The target is subunit 10 of the anaphase-promoting complex from Taphrinomycotina fungi, part of a ubiquitin ligase that drives cells through mitosis.

Target sequence: MDLEMPDMPNTETNNEINAEFEPDSDIENKNDKREIGNLATWTVSSSKPGFGVEQLRNDSIDTFWQSDGPQPHYINIHFIKKVSIKLLSFYTQYRQDESYTPSKISVRAGTGFHDLQEVIALDLNEPSGWVHVTLGDCGKDGLLRTHLLQLCVQANHQNGKDTHIRLVKVFAPRIYAADEIDILPYTSIAFSKHLKVR

Starting design, an 88-residue minibinder: GAVTFKDGYYELRARLKDRDDDDGDARIRVYVRDKSGKKRLLAEIDAPIGRSVTVVFTFYLDDGDLFFIQVRVRNKDLKDARFRLKKV

Folding the sequences together gives this model.
Amino acid sequence: MDLEMPDMPNTETNNEINAEFEPDSDIENKNDKREIGNLATWTVSSSKPGFGVEQLRNDSIDTFWQSDGPQPHYINIHFIKKVSIKLLSFYTQYRQDESYTPSKISVRAGTGFHDLQEVIALDLNEPSGWVHVTLGDCGKDGLLRTHLLQLCVQANHQNGKDTHIRLVKVFAPRIYAADEIDILPYTSIAFSKHLKVR
Amino acid sequence: GAVTFKDGYYELRARLKDRDDDDGDARIRVYVRDKSGKKRLLAEIDAPIGRSVTVVFTFYLDDGDLFFIQVRVRNKDLKDARFRLKKV
């Protein structure tokens, strides 16, 4: 009997998770997305010298950004032009970072700091490795469109003061050239009738 | 039937799909209940209104743990959640 759940259990699914699940290709398909972090200016709320924002982008899981200031801690990802975002991925490692490991994270988006809105909130216990979050299902047309994306660390494990994040990647949909037919905006069904192509 | 797990690291993939604008915000909670019946929260995901979301992360399960998931949309049930658990 699961009496210790925080919510009333009358709304829970009782289907146990089994080994046979539907695949989720949104995360694993490299052909439908491209990493766009290099198009942004990256800033952080604070950093210890030598453990700065550059550690978030160096493709090493052995280094980390370390905050050095008051909570909350945040990473700002500023795009000059509005972008469409499909996936946010960030790397944590509880076994190595312990009290520096984020536990509560708010992902926010907006035009600037004045209009940031939370698009997803996470509370993760002892995460080990990549955390992947699709953002392409937020917004009017299934994509998150924004100038500013913020990863806000609201709490760490064990009431830790400062945080470690080892990598962050941001993915947009991959856009093919117009002569490749599979251009997203006007879909191939209607286009195919006129081209007699596929 | 309850499913028991060998101890080790597992990757959870959780998706709320096919939501519409009037479902409100949704919350996914992932719990483990140990052999003694004690429950612990592994993850809470607060998903935005009207869209599917997917979150993937890795966590540890002890031998004999039971895994279960709760999904709620502002005091109503969502029945369109999908899950995959894989030993890493």

The site centers on the target's strands between Val119 and Thr134, flanked by its acidic N-terminal stretch and Arg95. All structures and binding effects here are computed, and none of these binders has been made or tested.

Each variant is compared with the template, the best design so far. Mutated residues belong to the binder, and the partners they touch belong to the target.

What does Leu42→Val/Arg84→Tyr/Leu85→Tyr do to the starting design? Leu42 shares a backbone hydrogen bond with the target's Asn125, Arg84 rests on Phe21 and forms a salt bridge with Glu28, and Leu85 grazes Asn18 and Phe21.

Result: Predicted binding is reduced. The binder docks differently, with both tyrosines near Asn15. These contacts apparently fail to make up for the lost Asn125 bond and Glu28 bridge.

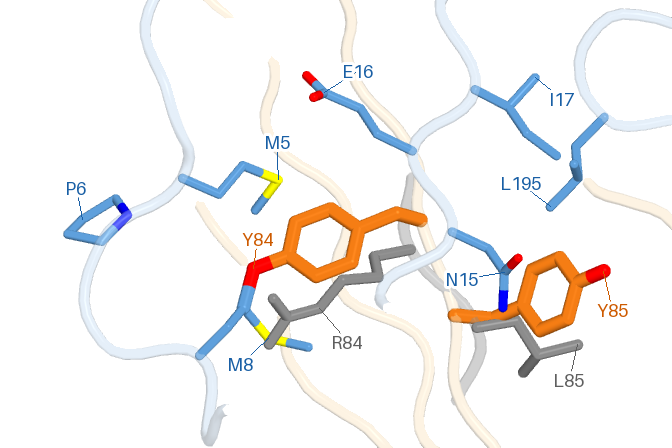
Arg84→Tyr/Leu85→Tyr near the target's Met5, Asn15, Glu16 and Ile17, with the old binder superposed on the new pose (old side chains gray, new orange, target blue). Only one of the repeated predictions is pictured each time, with dashes for its possible hydrogen bonds; a bond that most other predictions lack is treated as absent in the text.

How does Glu44→Lys/Val56→Ala/Phe83→Leu fare? Glu44 pairs its backbone with Asp123, Val56 does so with His132 while touching that residue and Ile27, and Phe83 lies against Ile17.

Result: Predicted binding is improved, and this variant becomes the template. Lys44 adds a salt bridge to Asp123, replacing a like charge with an opposite one. Ala56 keeps His132 but leaves Ile27, Leu83 makes only slight contact, and the binder's Phe57 now reaches Pro127. Charge matching and a closer strand fit may both contribute.

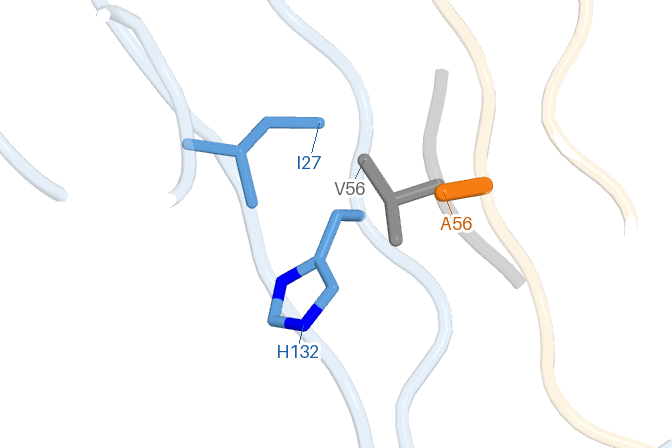
Val56→Ala beside the target's Ile27 and His132.

What follows from Arg40→Tyr/Phe59→Tyr/Lys76→Met? Arg40 brushes Asn125, Phe59 skims Asn125 through Ser128, and Lys76 has no lasting partner.

Result: Predicted binding is essentially unchanged, so the template stays. Tyr59 remains marginal, and Tyr40 and Met76 make no stable contact, suggesting that these positions contribute little.

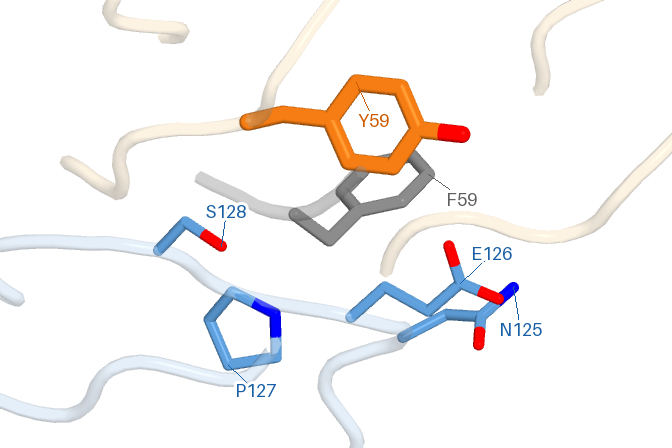
Phe59→Tyr near the target's Asn125, Glu126, Pro127 and Ser128.

What about Leu42→Asn/Lys44→His/Leu85→Trp? Leu42 and Lys44 bond to the backbones of Asn125 and Asp123, Lys44 also bridges to Asp123, and Leu85 has no regular contact.

Result: Predicted binding is greatly reduced. The binder sits in a different pose, where none of the new residues holds the target. Losing the pairing along this strand is a likely cause.

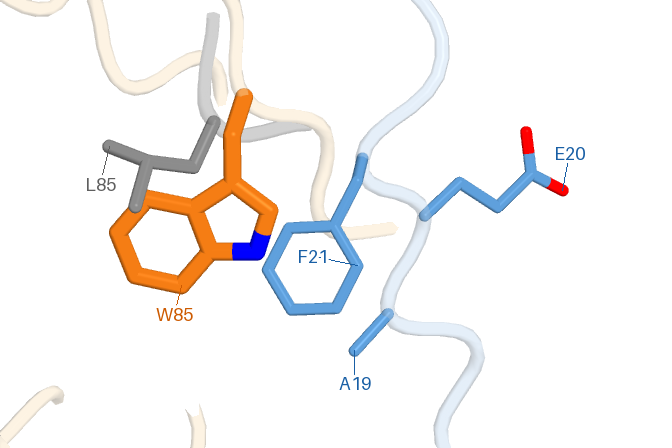
Leu85→Trp near the target's Ala19, Glu20 and Phe21, with the old binder superposed on the new pose.

What is the effect of Asp46→Val/Gln70→Val/Lys76→Leu? Asp46 pairs its backbone with Ala121, Gln70 leans on Glu4, and Lys76 is free of the target.

Result: The mutations improve predicted binding, making this the template. Val46 keeps the backbone bond, Val70 only brushes Asn10, and Leu76 stays free. Elsewhere, the binder's Arg51 gains Val119 and its Ile69 gains Ile17. Valine favors strands, and removing an aspartate may suit an acidic target, but no single mutation can be credited.

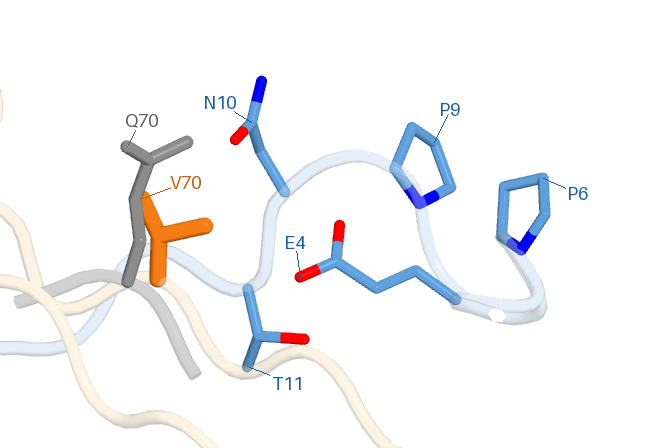
Gln70→Val near the target's Glu4, Pro9 and Asn10.

How does Arg13→Tyr/Leu42→Arg/Ala81→Val compare? Arg13 lies on Phe21 and bridges to Glu28, Leu42 bonds to the Asn125 backbone, and Ala81 has no stable partner.

Result: Here predicted binding is reduced. Tyr13 touches Ile27 instead, Arg42 keeps its bond and adds another, and Val81 remains unengaged. The missing salt bridge and lost packing on Phe21 plausibly outweigh the gains.

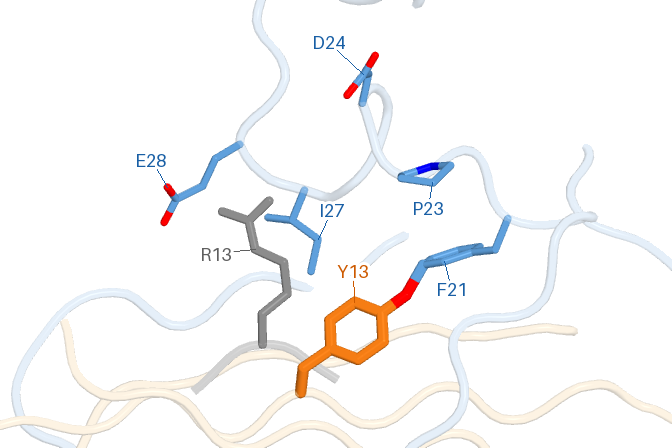
Arg13→Tyr among the target's Phe21, Ile27 and Glu28.

What happens with Thr54→Ile/Ile69→Val/Arg74→Lys? Thr54 hydrogen-bonds to Asp24 and Thr134, Ile69 touches Ile17, and Arg74 holds Asp2 and Leu3.

Result: Predicted binding hardly changes, and the template is retained. Ile54 keeps the backbone bonds to Thr134 and trades Asp24 for Asp26, Val69 moves to Pro9, and Lys74 lets go. These N-terminal contacts seem replaceable.

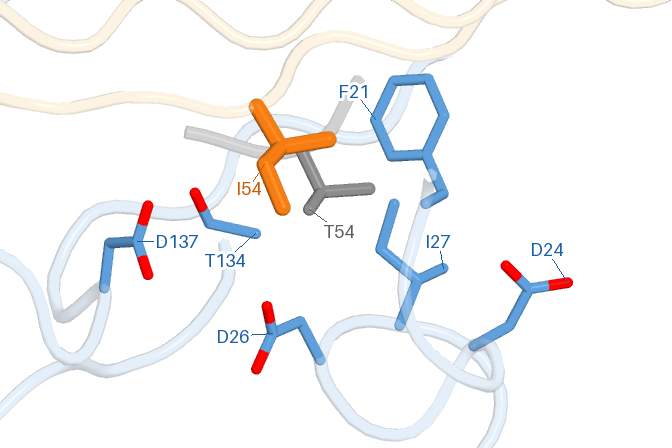
Thr54→Ile near the target's Asp24, Asp26 and Thr134.

What does Val3→Thr/Phe57→Glu/Leu85→Arg bring? Val3 touches Asn14, Phe57 nestles against Leu124, Pro127 and Val131, and Leu85 grazes Asn15 through Ile17.

Result: Predicted binding is sharply reduced, and the binder cannot be placed reliably. A charged glutamate would suit the hydrophobic patch around Leu124 poorly, although the other mutations may share the blame.

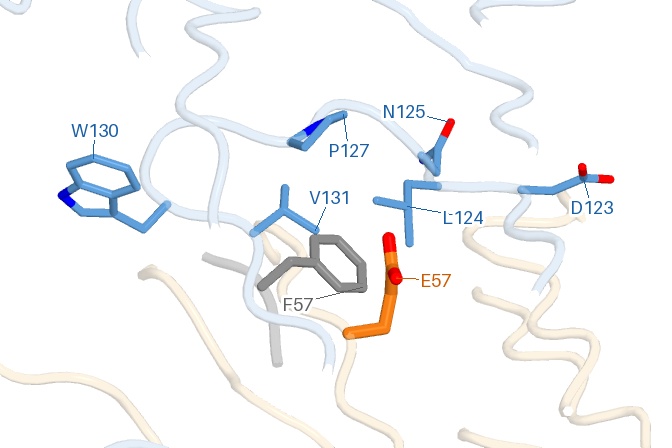
Phe57→Glu near the target's Leu124, Pro127 and Val131, with the variant superposed on the template's pose.

How does the binder respond to Arg29→His/Val53→Ile/Ala56→Phe? Arg29 bridges to Asp2 and Glu4, Val53 touches Ile120, and Ala56 lies against His132, paired with its backbone.

Result: There is a large reduction in predicted binding, with no trustworthy pose. A bulky ring may crowd the space beside His132, and histidine is a weak substitute for arginine's charge.

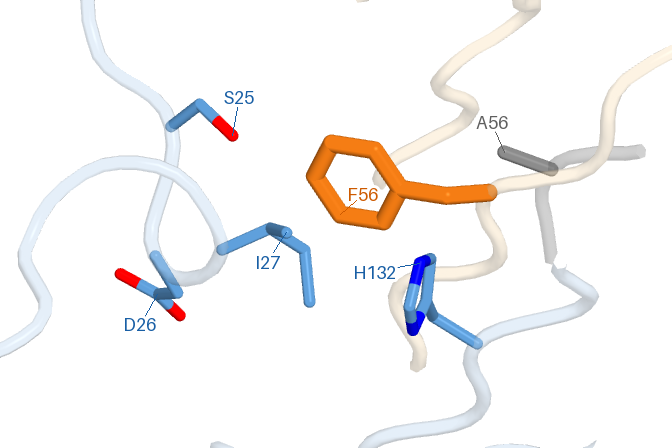
Ala56→Phe near the target's Asp26, Ile27 and His132.

Where does Ser52→Pro/Ala56→Val/Ile69→Val lead? Ser52 skims Thr134 and Asp137, Ala56 sits on His132, and Ile69 touches Ile17.

Result: Predicted binding is reduced. Val56 regains Ile27, Val69 keeps Ile17, and Pro52 stays peripheral, so the contacts do not explain the decline. Extra bulk at 56 or a stiffer loop at 52 could be responsible.

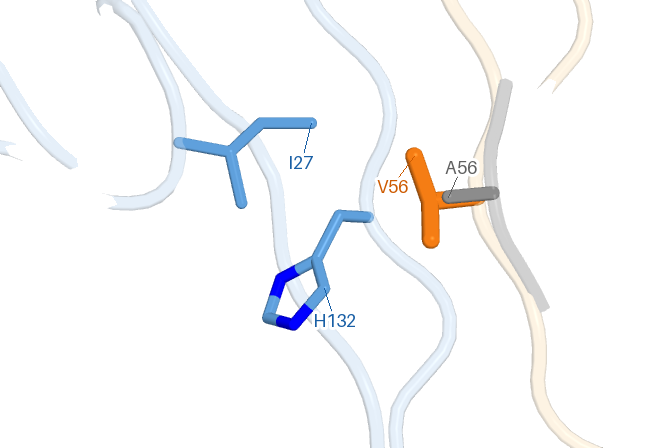
Ala56→Val beside the target's Ile27 and His132.

What comes of Thr58→Ser/Leu78→Lys/Lys86→Gln? Thr58 meets Ser128 through both a backbone bond and packing, Leu78 touches Met8, and Lys86 brushes Asn15.

Result: The variant leaves predicted binding about unchanged and is not carried forward. Ser58 loses the packing but keeps the bond, which may be what matters. Lys78 moves to Asn10, and Gln86 has no lasting partner.

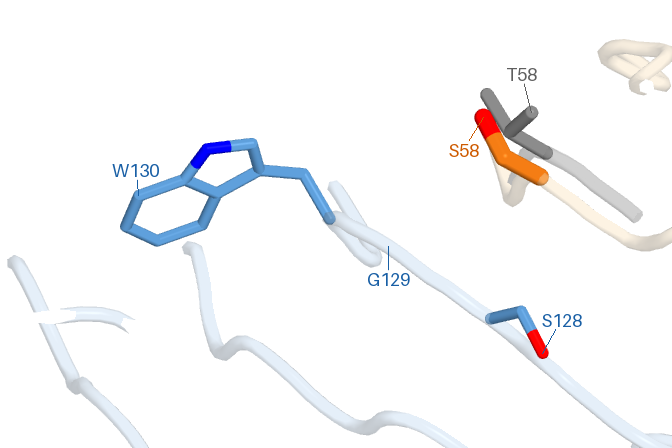
Thr58→Ser beside the target's Ser128, Gly129 and Trp130.

What does Ala56→Asn/Phe68→Met/Leu85→Ala do? Ala56 pairs with His132, Phe68 rests on Glu12, and Leu85 lightly touches Asn15 through Ile17.

Result: Predicted binding is strongly reduced. Asn56 still pairs with His132, Met68 moves to Asn15, and Ala85 loses touch. The binder's Arg15 and Arg82 leave Phe21, and its Thr54 loses a bond to Thr134. A larger residue at 56 may be disturbing the fit.

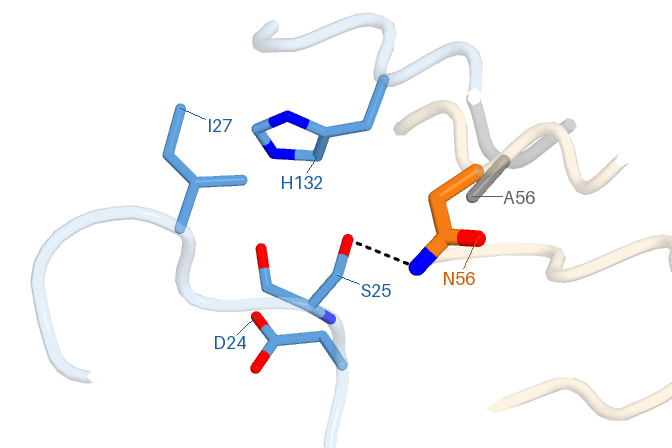
Ala56→Asn near the target's Asp24, Ile27 and His132.

How does Phe57→Gln/Phe59→Tyr/Tyr60→Glu perform? Phe57 covers Leu124, Pro127 and Val131, Phe59 grazes the turn around Glu126, and Tyr60 lies against Arg95.

Result: Predicted binding is much reduced, even though Glu60 bridges to Arg95 and Tyr59 packs against Asn125. Gln57 loses Pro127 and puts a polar group on nonpolar surface. Since Tyr59 was tolerated earlier, position 57 is the likelier cause, though Glu60 may contribute.

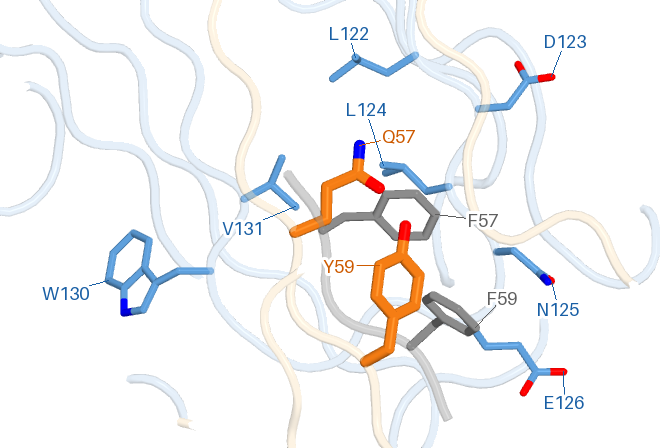
Phe57→Gln/Phe59→Tyr near the target's Leu124, Asn125 and Val131.

What follows from Ile45→Val/Ala56→Gly/Arg74→Lys? Ile45 packs against Ile120 and Leu122, Ala56 pairs with His132, and Arg74 holds Asp2 and Leu3.

Result: Predicted binding is effectively unchanged, and the template stands. Val45 keeps both partners, Gly56 keeps the backbone bond, and Lys74 again disengages. Position 56 evidently needs little side chain, and the Arg74 contacts look dispensable.

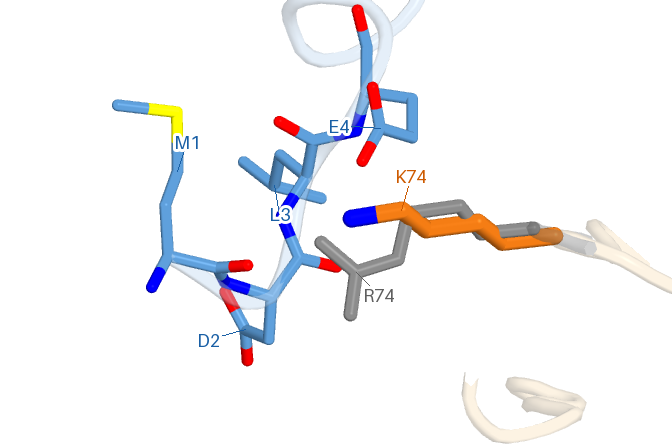
Arg74→Lys near the target's Asp2, Leu3 and Glu4.

And Ile45→Met/Ala56→Leu/Phe57→Leu? Ile45 touches Ile120 and Leu122, Ala56 meets His132, and Phe57 spans Leu124, Pro127 and Val131.

Result: These mutations greatly reduce predicted binding. Met45 loses Ile120, Leu56 keeps His132, and Leu57 only skims its patch. The likely problem is shape, with too much bulk at 56 and too little reach at 57.

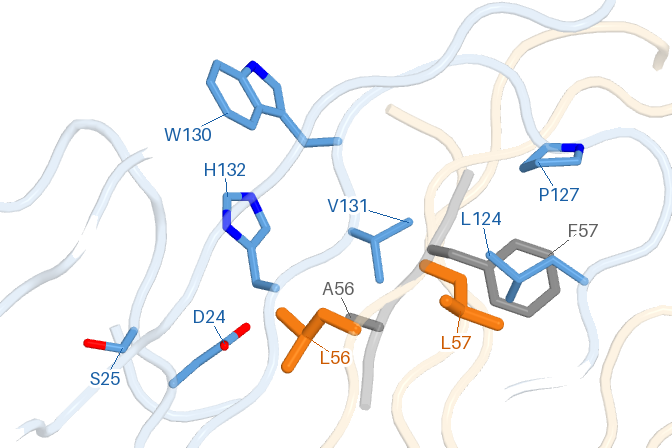
Ala56→Leu/Phe57→Leu near the target's Leu124, Val131 and His132.

What is the effect of Leu41→Gln/Leu42→His/Tyr60→Trp? Leu41 brushes Asp123 and Asn125, Leu42 bonds to the Asn125 backbone, and Tyr60 rests on Arg95.

Result: Predicted binding stays about the same, as does the template. Gln41 remains marginal, His42 keeps the bond and packs against Asn125, and Trp60 offers Arg95 another aromatic face. Each apparently preserves its predecessor's role.

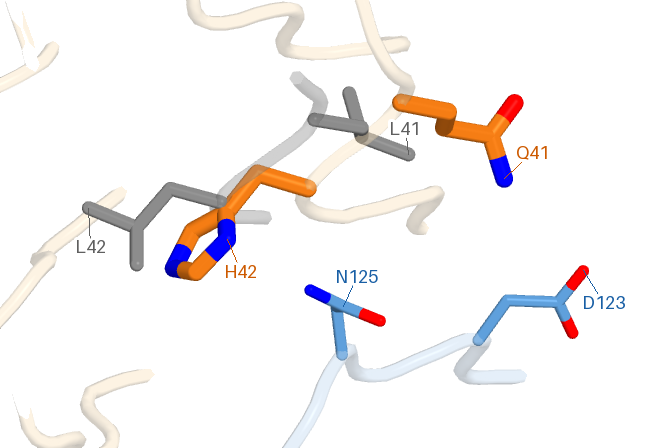
Leu41→Gln/Leu42→His beside the target's Asp123 and Asn125.

How does Arg40→Leu/Val46→Pro/Phe57→Leu fare? Arg40 grazes Asn125, Val46 pairs its backbone with Ala121, and Phe57 covers Leu124, Pro127 and Val131.

Result: Predicted binding is severely reduced. Leu40 remains marginal. Pro46 touches Ala121 but, lacking an amide hydrogen, loses the backbone bond, and neighboring contacts with Val119 and Ile120 disappear. Leu57 retains only Val131. Both disruptions probably matter.

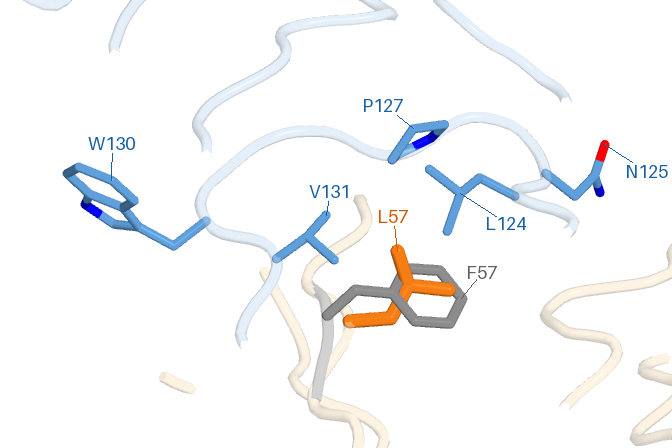
Phe57→Leu near the target's Leu124, Pro127 and Val131.

The best design overall carries Glu44→Lys/Asp46→Val/Val56→Ala/Gln70→Val/Lys76→Leu/Phe83→Leu. Its predicted binding is greatly improved over the start, and its interface is modelled with confidence.

Final sequence: GAVTFKDGYYELRARLKDRDDDDGDARIRVYVRDKSGKKRLLAKIVAPIGRSVTVAFTFYLDDGDLFFIVVRVRNLDLKDARLRLKKV

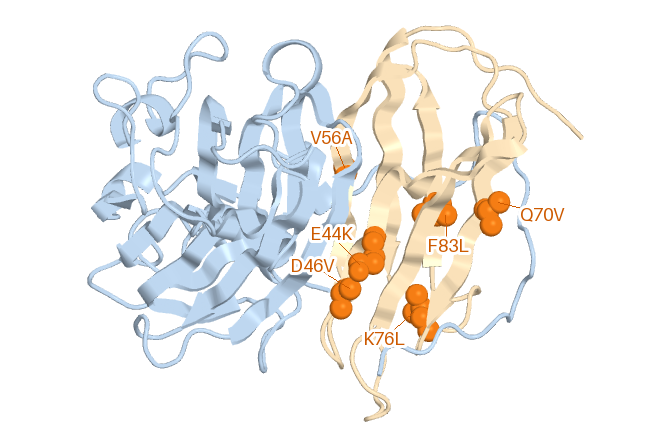
The whole final complex, with the target pale blue, the binder pale orange, and side chains that differ from the start as orange spheres.

The predictions favor a binder that pairs backbones along two target strands. Binder positions 42, 44 and 46 meet Asn125, Asp123 and Ala121, while 54, 56 and 58 meet Thr134, His132 and Ser128. Lysine at 44 complements Asp123, valine suits 46, and isoleucine or valine at 45 covers Ile120 and Leu122. Position 56 is best kept to alanine or glycine, and 57 as phenylalanine over Leu124, Pro127 and Val131. At the edges, the models favor Arg13 by the target's Phe21 and Glu28, Arg29 by its Asp2 and Glu4, and an aromatic residue at 60 against Arg95.

The predictions argue against bulk at 56, smaller or polar residues at 57, and proline at 46. Every variant that replaces Leu85 also fares worse, although its sparse contacts do not explain why. Because mutations always come in groups, each of these preferences is an inference.